Biochemist: The target is a bacterial transcriptional regulator, or possibly one domain of it, and the binder is an antibody Fv.

Target sequence: MGNSRDFVNLVLELLAPLGEVTARAMFGGHGLYLDGLTFALIADDTLYFKVDDGNRPAFEAVGLEPFRPFPDKPSYVMSYYEAPPDALEDAAELQPWAQGAFAAALRNRKPKKKKAKS

Starting design: VH: EVQLQQSGPELVKPGASVKVSCKASGYDFLSSSIYWVKQNHGESLEWIAYILPRYSFVFYNQKFQGKATVTLDKSSSTAFMHLNSLTSEDSAVYYCARSRLGELFWGQGTLVTVSA VL: QAVVTQESALTTSPGETVTLTCRSSTGAVANNYRINWVQEKPDHLFSGLIGVRNRRNPGVPARFSGSLTGDKAVLTITGAQTEDEAIYFCALRIKRQYVFGGGTKLTVL

The two are predicted to dock like this:
């Protein structure tokens, strides 16, 4: 169920125009981070992008499906949708989907606790 | 205008190797994938591999791992497919096809005949 | 292992609408990003017709269209012409595999 190193490296290279994207291993897969925010994941050599109400319609319009981490519990889904498979052919094709995922991560980030007012 | 020019037909003996070339022109070689396809005697098609030229990334059909090796020369915009340890079952027409945004443009095919 | 199934042969007449289907053994064809349609004319002349998102390749006549219907991919030829007599393959990207159907031989009489 893990990811091949070559596929993870390919994805990092494809996403490089977005910024300094890093991969971090988790649960036999990888989380992808930009500016400390998770915006994508790789599981079973498949790239998934973070989705919220802002970008979900684009994925659903073309039949892209959410990530199901537990095959025996198909009703349990994460808010990450499969990237269009043909977009892996070219970083420029992948870019709008990646930008939408990072925007979703930004919209859903939890702010750090503020210090008390003086 | 997109063109994929493949090398000419090959007549080889069992156990030999062959290298098929696919020279691309008329588009940015690095921005499209190249697929390799086998057309069997019964006219069925089998995908062999694809390569992403910008990244030098090759993904193989498991059936062809160990049989086929795909490489490229970026400076000449040429993809290569090497077939080793040939048998009569490898006799086929082999195609390269360029895919950009799902648009397929096919080369003319290379006939490989393995004959004792 | 995935199997992609097409009609083996169909016959139509000039001016008629004909529909070719493409289905996968692994489930419904639910994703327009995974489908290609390819035409083979005599002497192994292959041409791309319909790419991902059901986009028609440049130069392909408007009578050719792709769609998803129920659980399968569909190629429709609206107003078939005699030059459309050919073998039509679909190809599906199924996870890390790219799988061709067996092809449909279309005869136009």
């Amino acid at each position: 169920m893990g990811n091949s190193r070559d596929f993870v490296n390919l994805v990092l290279e494809l996403l490089a125009p977005l910024g300094e994207v890093t991969a971090r291993a988790m649960f036999g897969g990888h989380g992808l981070y930009l500016d400390g925010l998770t915006f994508a994941l790789i599981a079973d050599d498949t790239l998934y992008f973070k989705v919220d109400d802002g970008n979900r319609p684009a994925f659903e319009a073309v039949g892209l499906e959410p990530f199901r981490p537990f095959p025996d519990k198909p009703s349990y889904v994460m808010s990450y949708y499969e990237a269009p498979p043909d977009a892996l052919e070219d970083a420029a094709e992948l870019q709008p989907w990646a930008q939408g995922a990072f925007a979703a991560a930004l919209r859903n980030r939890k702010p750090k606790k503020k210090k008390a007012k003086s | 205008e997109v063109q994929l020019q493949q090398s000419g037909p090959e007549l080889v003996k069992p156990g030999a190797s062959v290298k098929v070339s696919c020279k691309a022109s008329g588009y940015d070689f690095l921005s499209s994938s190249i697929y390799w396809v086998k057309q069997n005697h019964g006219e069925s098609l089998e995908w062999i591999a694809y390569i992403l030229p910008r990244y030098s990334f090759v993904f193989y059909n498991q059936k062809f791992q160990g049989k086929a090796t795909v490489t490229l020369d970026k400076s000449s915009s040429t993809a290569f497919m090497h077939l080793n340890s040939l048998t009569s079952e490898d006799s086929a027409v082999y195609y390269c096809a360029r895919s950009r945004l799902g648009e397929l443009f096919w080369g003319q095919g290379t006939l490989v005949t393995v004959s004792a | 292992q995935a199997v992609v199934t097409q009609e083996s042969a169909l016959t139509t007449s000039p001016g008629e609408t004909v529909t070719l289907t493409c289905r996968s053994s692994t489930g419904a064809v639910a994703n327009n990003y995974r489908i290609n349609w390819v035409q083979e004319k005599p002497d192994h002349l292959f041409s791309g017709l319909i790419g991902v998102r059901n986009r028609r390749n440049p130069g392909v006549p408007a009578r050719f269209s792709g769609s998803l219907t129920g659980d399968k991919a569909v190629l429709t030829i609206t107003g078939a012409q005699t030059e459309d007599e050919a073998i039509y393959f679909c190809a599906l990207r199924i996870k890390r595999q790219y799988v061709f159907g067996g092809g449909t031989k279309l005869t136009v009489l």

What is the site like?

Structural biologist: It is largely helical and acidic, with Asp86, Glu89 and Asp90 near a hydrophobic patch of Phe7, Leu10 and Leu14. Target residues carry no prefix, while H: and L: mark the antibody's heavy and light chains, each numbered sequentially. Every structure and outcome here is computed, and nothing is measured.

Biochemist: The first mutant combines H:Ser32Thr, L:Asn31Ser, L:Tyr33Lys and L:Arg93Gln. H:Ser32 has no stable contact, L:Asn31 grazes residues 62 to 64, L:Tyr33 lies against Val62, Pro84, Pro85 and Asp86, and L:Arg93 against Pro85. Is it a better, worse or equivalent binder?

Structural biologist: A better binder, by prediction, and it becomes the working design. L:Ser31 hydrogen-bonds to Glu65, L:Lys33 rests on Gly63, and L:Arg34 switches its salt bridge from Glu82 to Asp86. The light chain appears to settle differently, though no single edit can take credit.

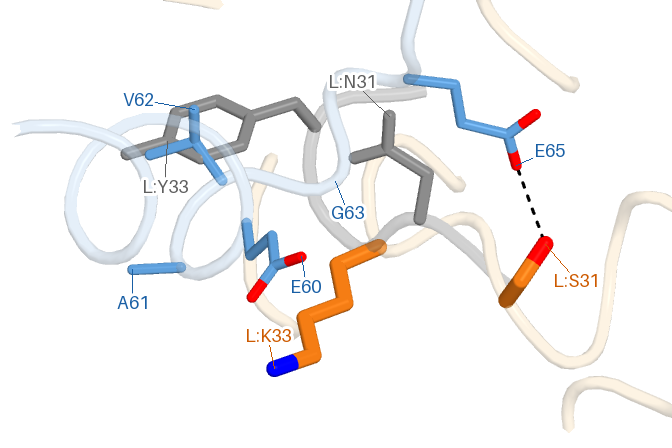
L:Tyr33Lys and L:Asn31Ser are overlaid near Val62, Gly63 and Glu65, with old side chains gray, new ones orange and target residues blue. Each close-up shows one of several predicted models, with close polar atoms joined by dashes; the description keeps to bonds found in a majority of the models.

Biochemist: Take H:Phe59Tyr, H:Gly102Ala, L:Lys33Tyr and L:Arg96Glu. H:Phe59 brushes Asp45, H:Gly102 brushes Asp86, and L:Lys33 meets Gly63. L:Arg96 contacts Phe7 and Leu88 and bonds to the Asp45 backbone. True or false: these favor binding?

Structural biologist: False; they are predicted to disfavor it greatly, and no reliable pose emerges. Glutamate near Asp44 and Asp45 may be repelled, but the edits cannot be separated.

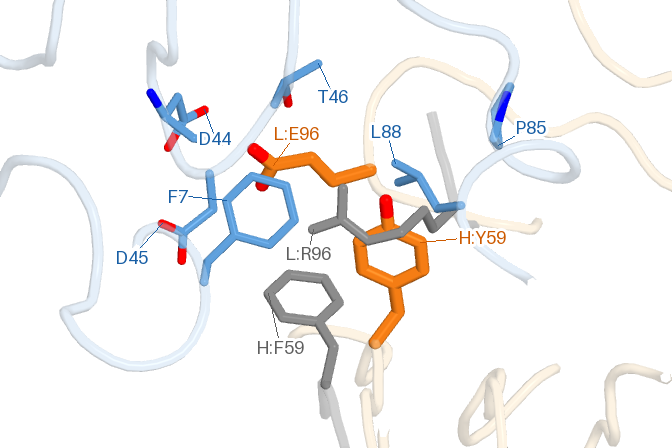
L:Arg96Glu and H:Phe59Tyr are laid onto the earlier pose beside Phe7, Asp44, Asp45 and Leu88.

Biochemist: L:Ala28Ser changes a residue with no lasting target contact. Does binding rise?

Structural biologist: Yes, predicted binding rises, and the edit stays. The serine only skims Glu65, while L:Ala30 now packs there and L:Ser31 loses its bond to it. H:Leu101 gains a backbone hydrogen bond to Glu89. I suspect a small loop adjustment more than a direct contact.

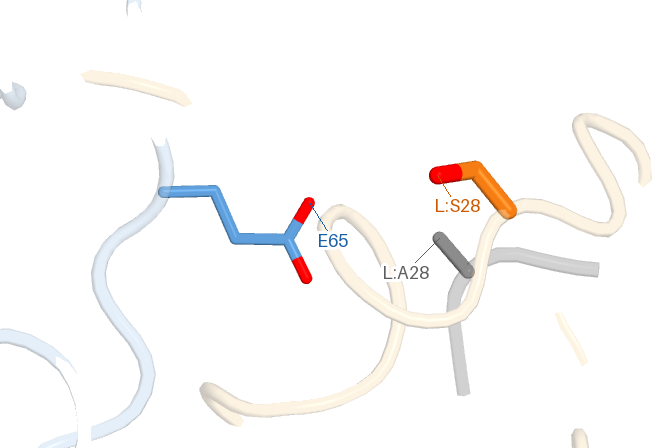
L:Ala28Ser is shown with Glu65.

Biochemist: Besides that backbone bond to Glu89, H:Leu101 leans on Glu93. Does H:Leu101Asp bring stronger binding?

Structural biologist: No, modelled binding weakens. The aspartate's backbone bonds to Asp86, bringing like charges together, and L:Arg34 loses its salt bridge to Asp86. Repulsion is a plausible cost in these surroundings.

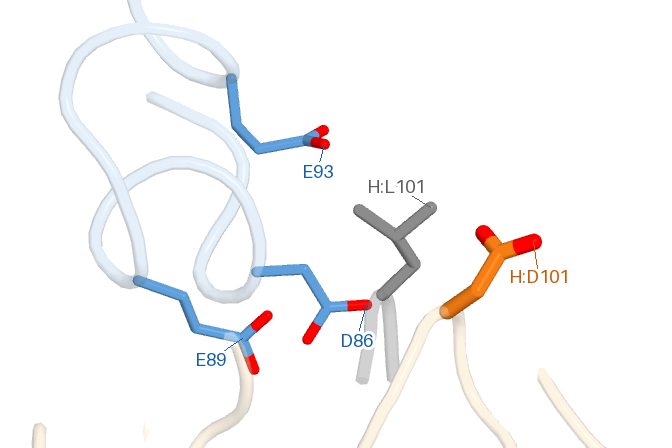
H:Leu101Asp is shown with Asp86, Glu89 and Glu93.

Biochemist: L:Lys33 sits against Gly63. Is L:Lys33Pro an improvement or a regression?

Structural biologist: A large predicted regression, with no trustworthy placement of the antibody. Proline removes a positive charge and a backbone NH, and may distort the loop.

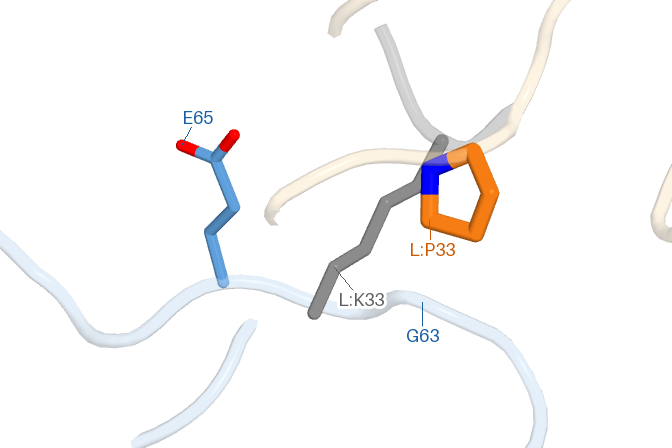
L:Lys33Pro is shown with Gly63 and Glu65.

Biochemist: Consider H:Tyr50Ile, H:Tyr55Ile, H:Phe59Tyr and L:Val29Phe. H:Tyr50 grazes Pro85 and Leu88. H:Tyr55 covers Leu10, Glu13 and Leu14 and bonds to the Ala91 backbone. The other two make no steady contact. Better, worse or equivalent?

Structural biologist: A far worse binder in the prediction, and the pose is uncertain. Isoleucine cannot supply H:Tyr55's ring or hydroxyl, but any of these edits could contribute.

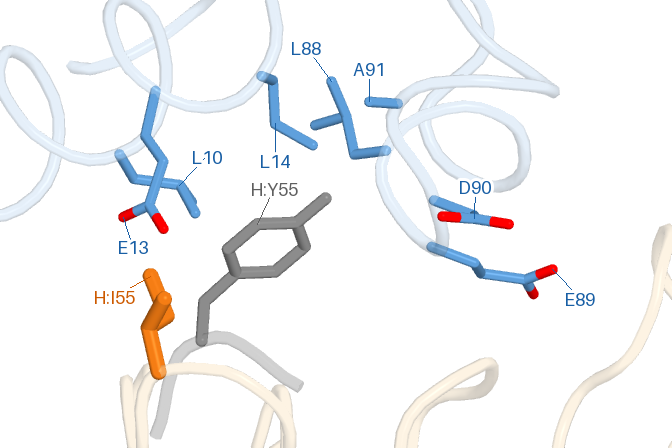
H:Tyr55Ile is laid onto the earlier pose near Leu10, Glu13, Leu14 and Ala91.

Biochemist: H:Ser99 hydrogen-bonds to Glu89. True or false: H:Ser99His favors binding?

Structural biologist: False; the computed effect is strongly unfavorable. Histidine bonds to Asp86 instead, and H:Leu101 loses its backbone bond to Glu89. In this setting, the larger side chain may pull the loop away from Glu89.

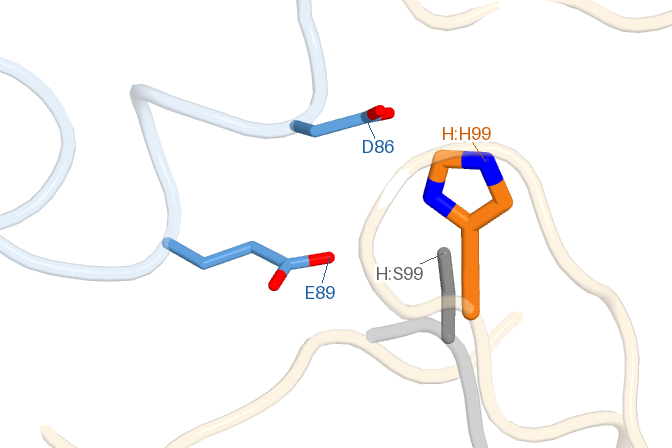
H:Ser99His is shown with Asp86 and Glu89.

Biochemist: Now H:Ser33Thr, H:Tyr55Phe, L:Ala30Asn and L:Arg96Ser. H:Ser33 packs against Glu89 and L:Ala30 against Glu65. H:Tyr55 spans the Leu10 patch and bonds to Ala91, while L:Arg96 reaches Phe7, Leu88 and Asp45. Does binding rise?

Structural biologist: No, it is expected to fall sharply, and the complex cannot be modelled with confidence. Phenylalanine lacks the hydroxyl that could bond to Ala91, but that is only one candidate cause.

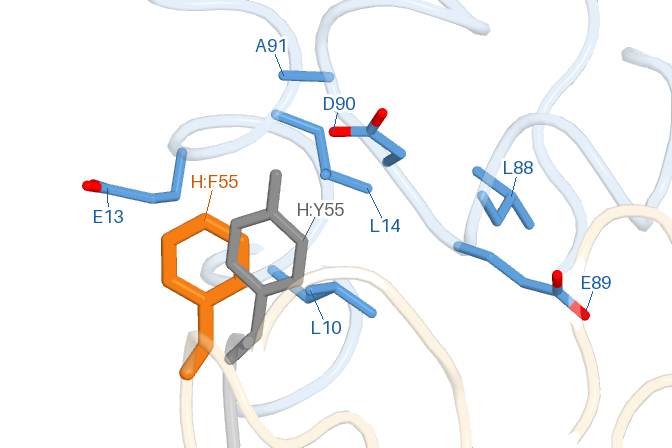
H:Tyr55Phe is shown with Leu10, Glu13, Leu14 and Ala91.

Biochemist: Another mutant joins H:Leu101Asp with L:Ala30Thr and L:Arg53Ala. The leucine contacts Glu89 and Glu93, the alanine contacts Glu65, and the arginine forms a salt bridge with Asp86. Does stronger binding result?

Structural biologist: Yes, stronger binding is predicted, and all three carry forward. H:Asp101 again bonds through its backbone to Asp86, like charge notwithstanding. L:Thr30 has no settled contact, L:Ala53 brushes Ala61, and L:Val52 gains Val62. Since the aspartate alone does worse, one or both light-chain edits apparently change the balance, though the contacts don't show how.

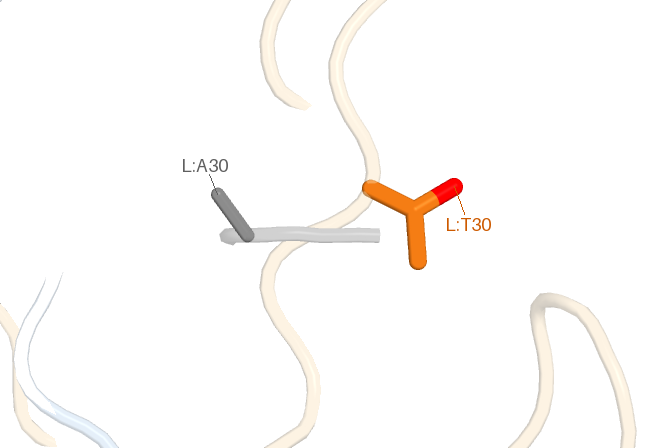
L:Ala30Thr is shown as an overlay, with no target residue close enough to draw.

Biochemist: H:Ser33 now holds Glu89 through both backbone and side chain, and L:Val29 has no regular partner. Is H:Ser33Met with L:Val29Asn an improvement or a regression?

Structural biologist: Neither; it is predicted to perform about on par, and we leave it. Methionine keeps the backbone bond and packs on Pro85 and Glu89, while L:Asn29 stays unengaged. The added packing may be offset by the loss of H:Arg54's salt bridge to Asp90 and H:Tyr55's bond to Ala91.

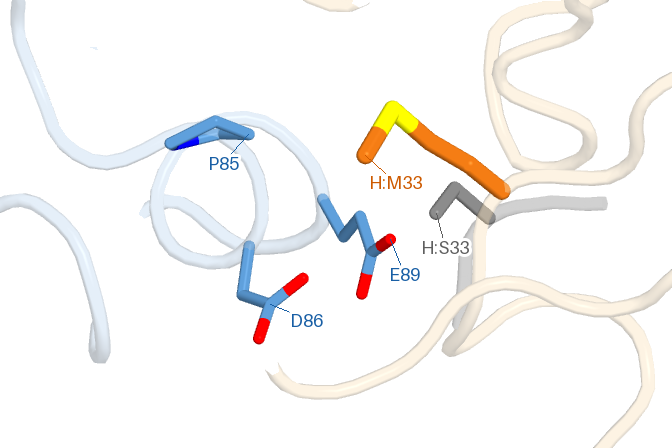
H:Ser33Met is shown with Pro85, Asp86 and Glu89.

Biochemist: H:Ser33Gly removes that serine's side chain, which packs on and bonds to Glu89. Better, worse or equivalent?

Structural biologist: A better binder as modelled, so glycine enters the working design. The backbone bond survives, H:Tyr50 now packs against Glu89 and hydrogen-bonds to it, and H:Ser31 meets Asp90, although H:Arg100 loses a salt bridge to Glu89. Glycine probably makes room for Glu89 to engage the tyrosine.

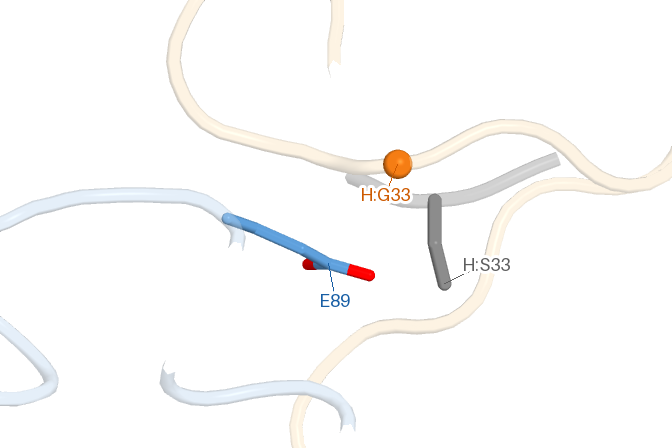
H:Ser33Gly is shown with Glu89.

Biochemist: H:Tyr55 now contacts Leu10, Glu13, Leu14 and Asp90, plus the Ala91 backbone. True or false: H:Tyr55Asn favors binding?

Structural biologist: False; the prediction is that it disfavors binding. Asparagine retains only Leu10. It seems too short and polar to cover the patch and reach Ala91.

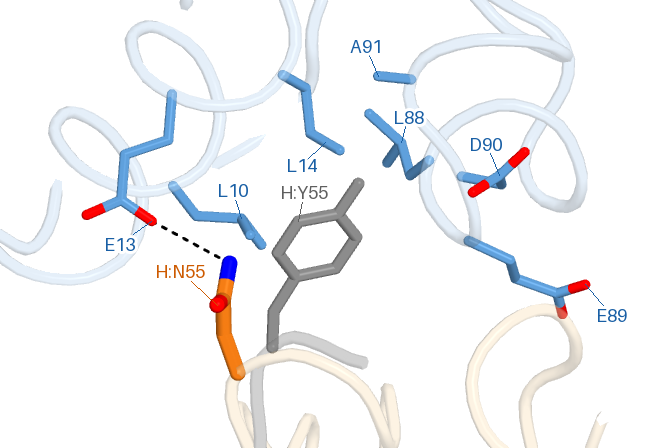
H:Tyr55Asn is shown with Leu10, Glu13, Leu14, Asp90 and Ala91.

Biochemist: In the present working design, H:Ser99 only grazes Asp86 and Glu89. Does binding rise with H:Ser99His here?

Structural biologist: No, predicted binding stays about flat, so serine remains. Histidine packs against Asp86 and bonds to Glu89, while H:Ser31 loses Asp90. Keeping hold of Glu89 may be why an edit so costly earlier is tolerated now.

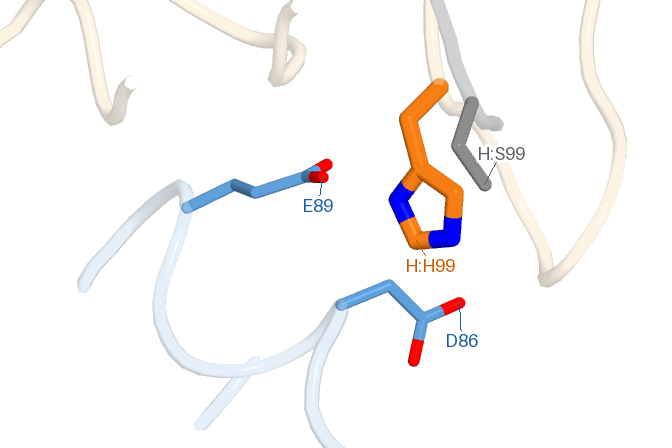
H:Ser99His is shown beside Asp86 and Glu89.

Biochemist: Next are L:Val29Ala and L:Arg96Thr. The valine has no steady contact, and the arginine bonds to the Asp45 backbone. Do they bring stronger binding?

Structural biologist: Yes, the computed binding is stronger, and both are kept. L:Ala29 remains unengaged, L:Thr96 just brushes Pro85, and H:Ser99 regains its bond to Glu89. Smaller side chains may let the loops seat better, but neither edit is isolated.

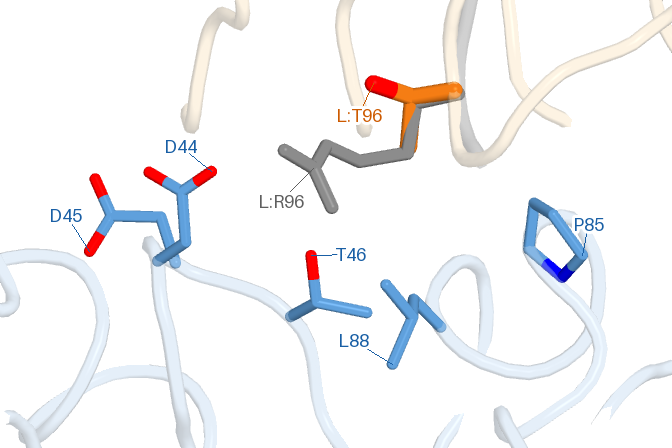
L:Arg96Thr is shown with Asp44, Asp45, Thr46, Pro85 and Leu88.

Biochemist: L:Asn32 makes no persistent contact. Is L:Asn32Met an improvement or a regression?

Structural biologist: Neither; it is modelled as roughly equal and is not adopted. Methionine finds no partner either, which probably explains the indifference, although L:Ser31 loses a backbone bond to Glu65.

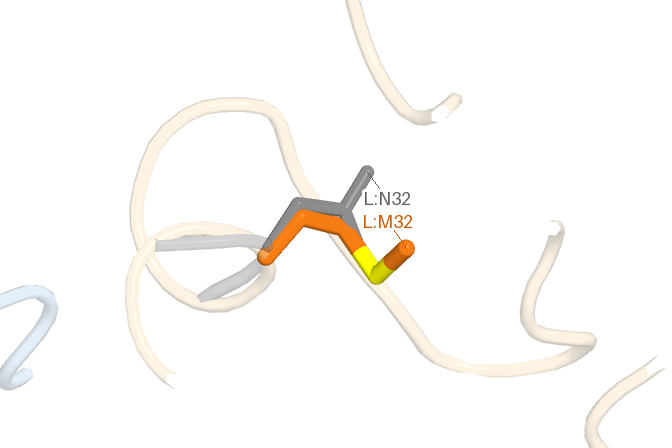
L:Asn32Met is shown with no target residue close enough to draw.

Biochemist: Take H:Leu30Val with H:Phe59Tyr. The leucine skims Glu89, and the phenylalanine rests on Phe7. Better, worse or equivalent?

Structural biologist: A worse binder, by prediction. Valine still skims Glu89, and tyrosine keeps Phe7 while adding a bond to the Asp45 backbone. But H:Tyr55 loses Asp90 and Ala91, and L:Ser31 loses its bond to Glu65. Either edit might shift the fit at the expense of those contacts.

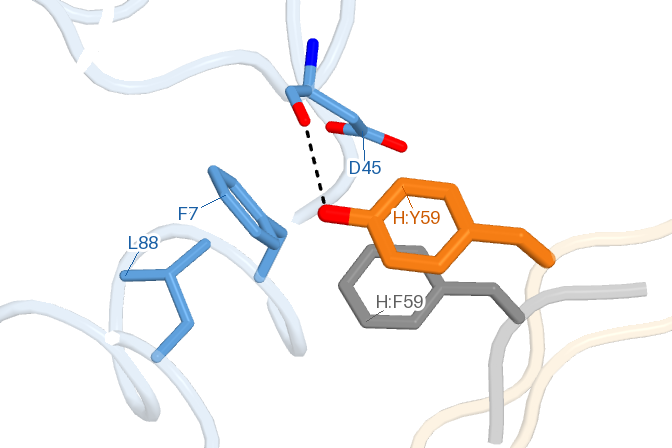
H:Phe59Tyr is shown with Phe7, Asp45 and Leu88.

Biochemist: Consider H:Thr32His, H:Tyr55Asn, H:Ser99Asn and L:Lys95His. H:Thr32 grazes Glu89, H:Ser99 bonds to it, and H:Tyr55 spans the Leu10 patch, Asp90 and Ala91. L:Lys95 pairs with Asp44 and packs on Thr46. True or false: these favor binding?

Structural biologist: False; they are expected to disfavor it. H:Asn99 bonds to Asp86 and Glu89, and L:His95 bonds to Glu82 but gives up the Asp44 salt bridge. H:His32 makes only glancing contacts, and H:Asn55 again keeps just Leu10. H:Tyr55Asn is a likely contributor, since it also does worse alone.

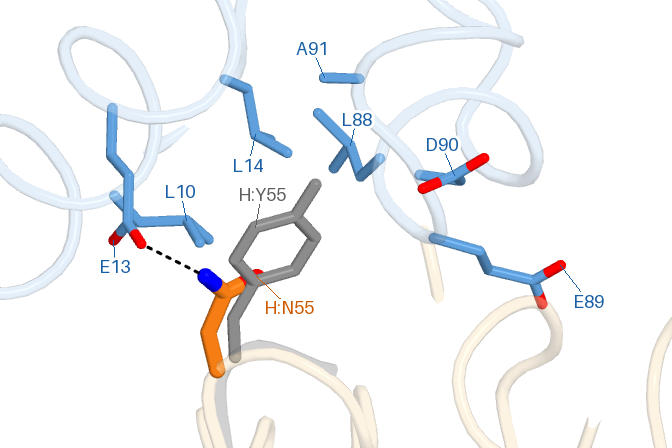
H:Tyr55Asn is shown near Leu10, Glu13, Leu14 and Ala91.

Biochemist: Which design is best overall?

Structural biologist: The one completed by L:Val29Ala and L:Arg96Thr. It also carries H:Ser32Thr, H:Ser33Gly, H:Leu101Asp, L:Ala28Ser, L:Ala30Thr, L:Asn31Ser, L:Tyr33Lys, L:Arg53Ala and L:Arg93Gln. It is predicted to bind far better than the start, with a confidently modelled interface.

Final design: VH: EVQLQQSGPELVKPGASVKVSCKASGYDFLSTGIYWVKQNHGESLEWIAYILPRYSFVFYNQKFQGKATVTLDKSSSTAFMHLNSLTSEDSAVYYCARSRDGELFWGQGTLVTVSA VL: QAVVTQESALTTSPGETVTLTCRSSTGSATSNKRINWVQEKPDHLFSGLIGVANRRNPGVPARFSGSLTGDKAVLTITGAQTEDEAIYFCALQIKTQYVFGGGTKLTVL

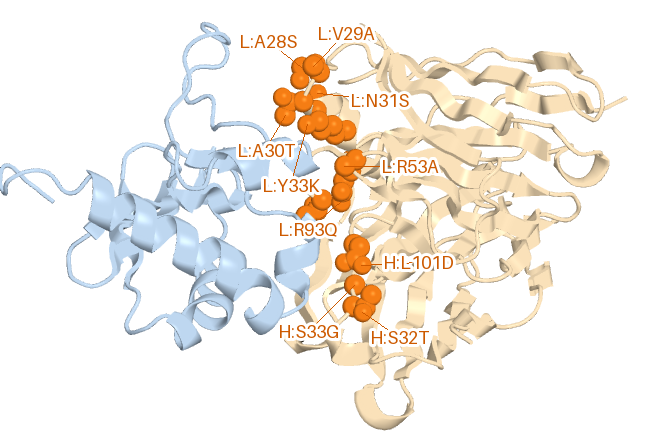
The whole final complex is shown with the target pale blue, the binder pale orange and the side chains that differ from the start as orange spheres.

Biochemist: So what does this target want from a binder?

Structural biologist: The predictions favor aromatic cover over the hydrophobic patch: H:Tyr55 on Leu10 and Leu14 with its bond to Ala91, H:Phe57 on Phe7 and Leu10, and H:Phe59 on Phe7. They favor hydrogen bonds around Glu89, from H:Tyr50, H:Ser99 and the backbone of a small H:Gly33. Asp86 is held by the backbones of H:Asp101 and H:Gly102.

Positive side chains suit particular places, with H:Arg54 at Asp90, L:Lys95 at Asp44, and L:Lys33 and L:Arg34 along residues 60 to 64. Small polar residues at L:28, L:30 and L:31 meet Glu65. Yet more positive charge is not a rule, since the improved mutants shed arginines at L:53, L:93 and L:96.

The predictions argue against proline at L:33 and asparagine at H:55. Histidine at H:99 brings no gain and can cost a great deal, and aspartate at H:101 is favored only alongside other edits.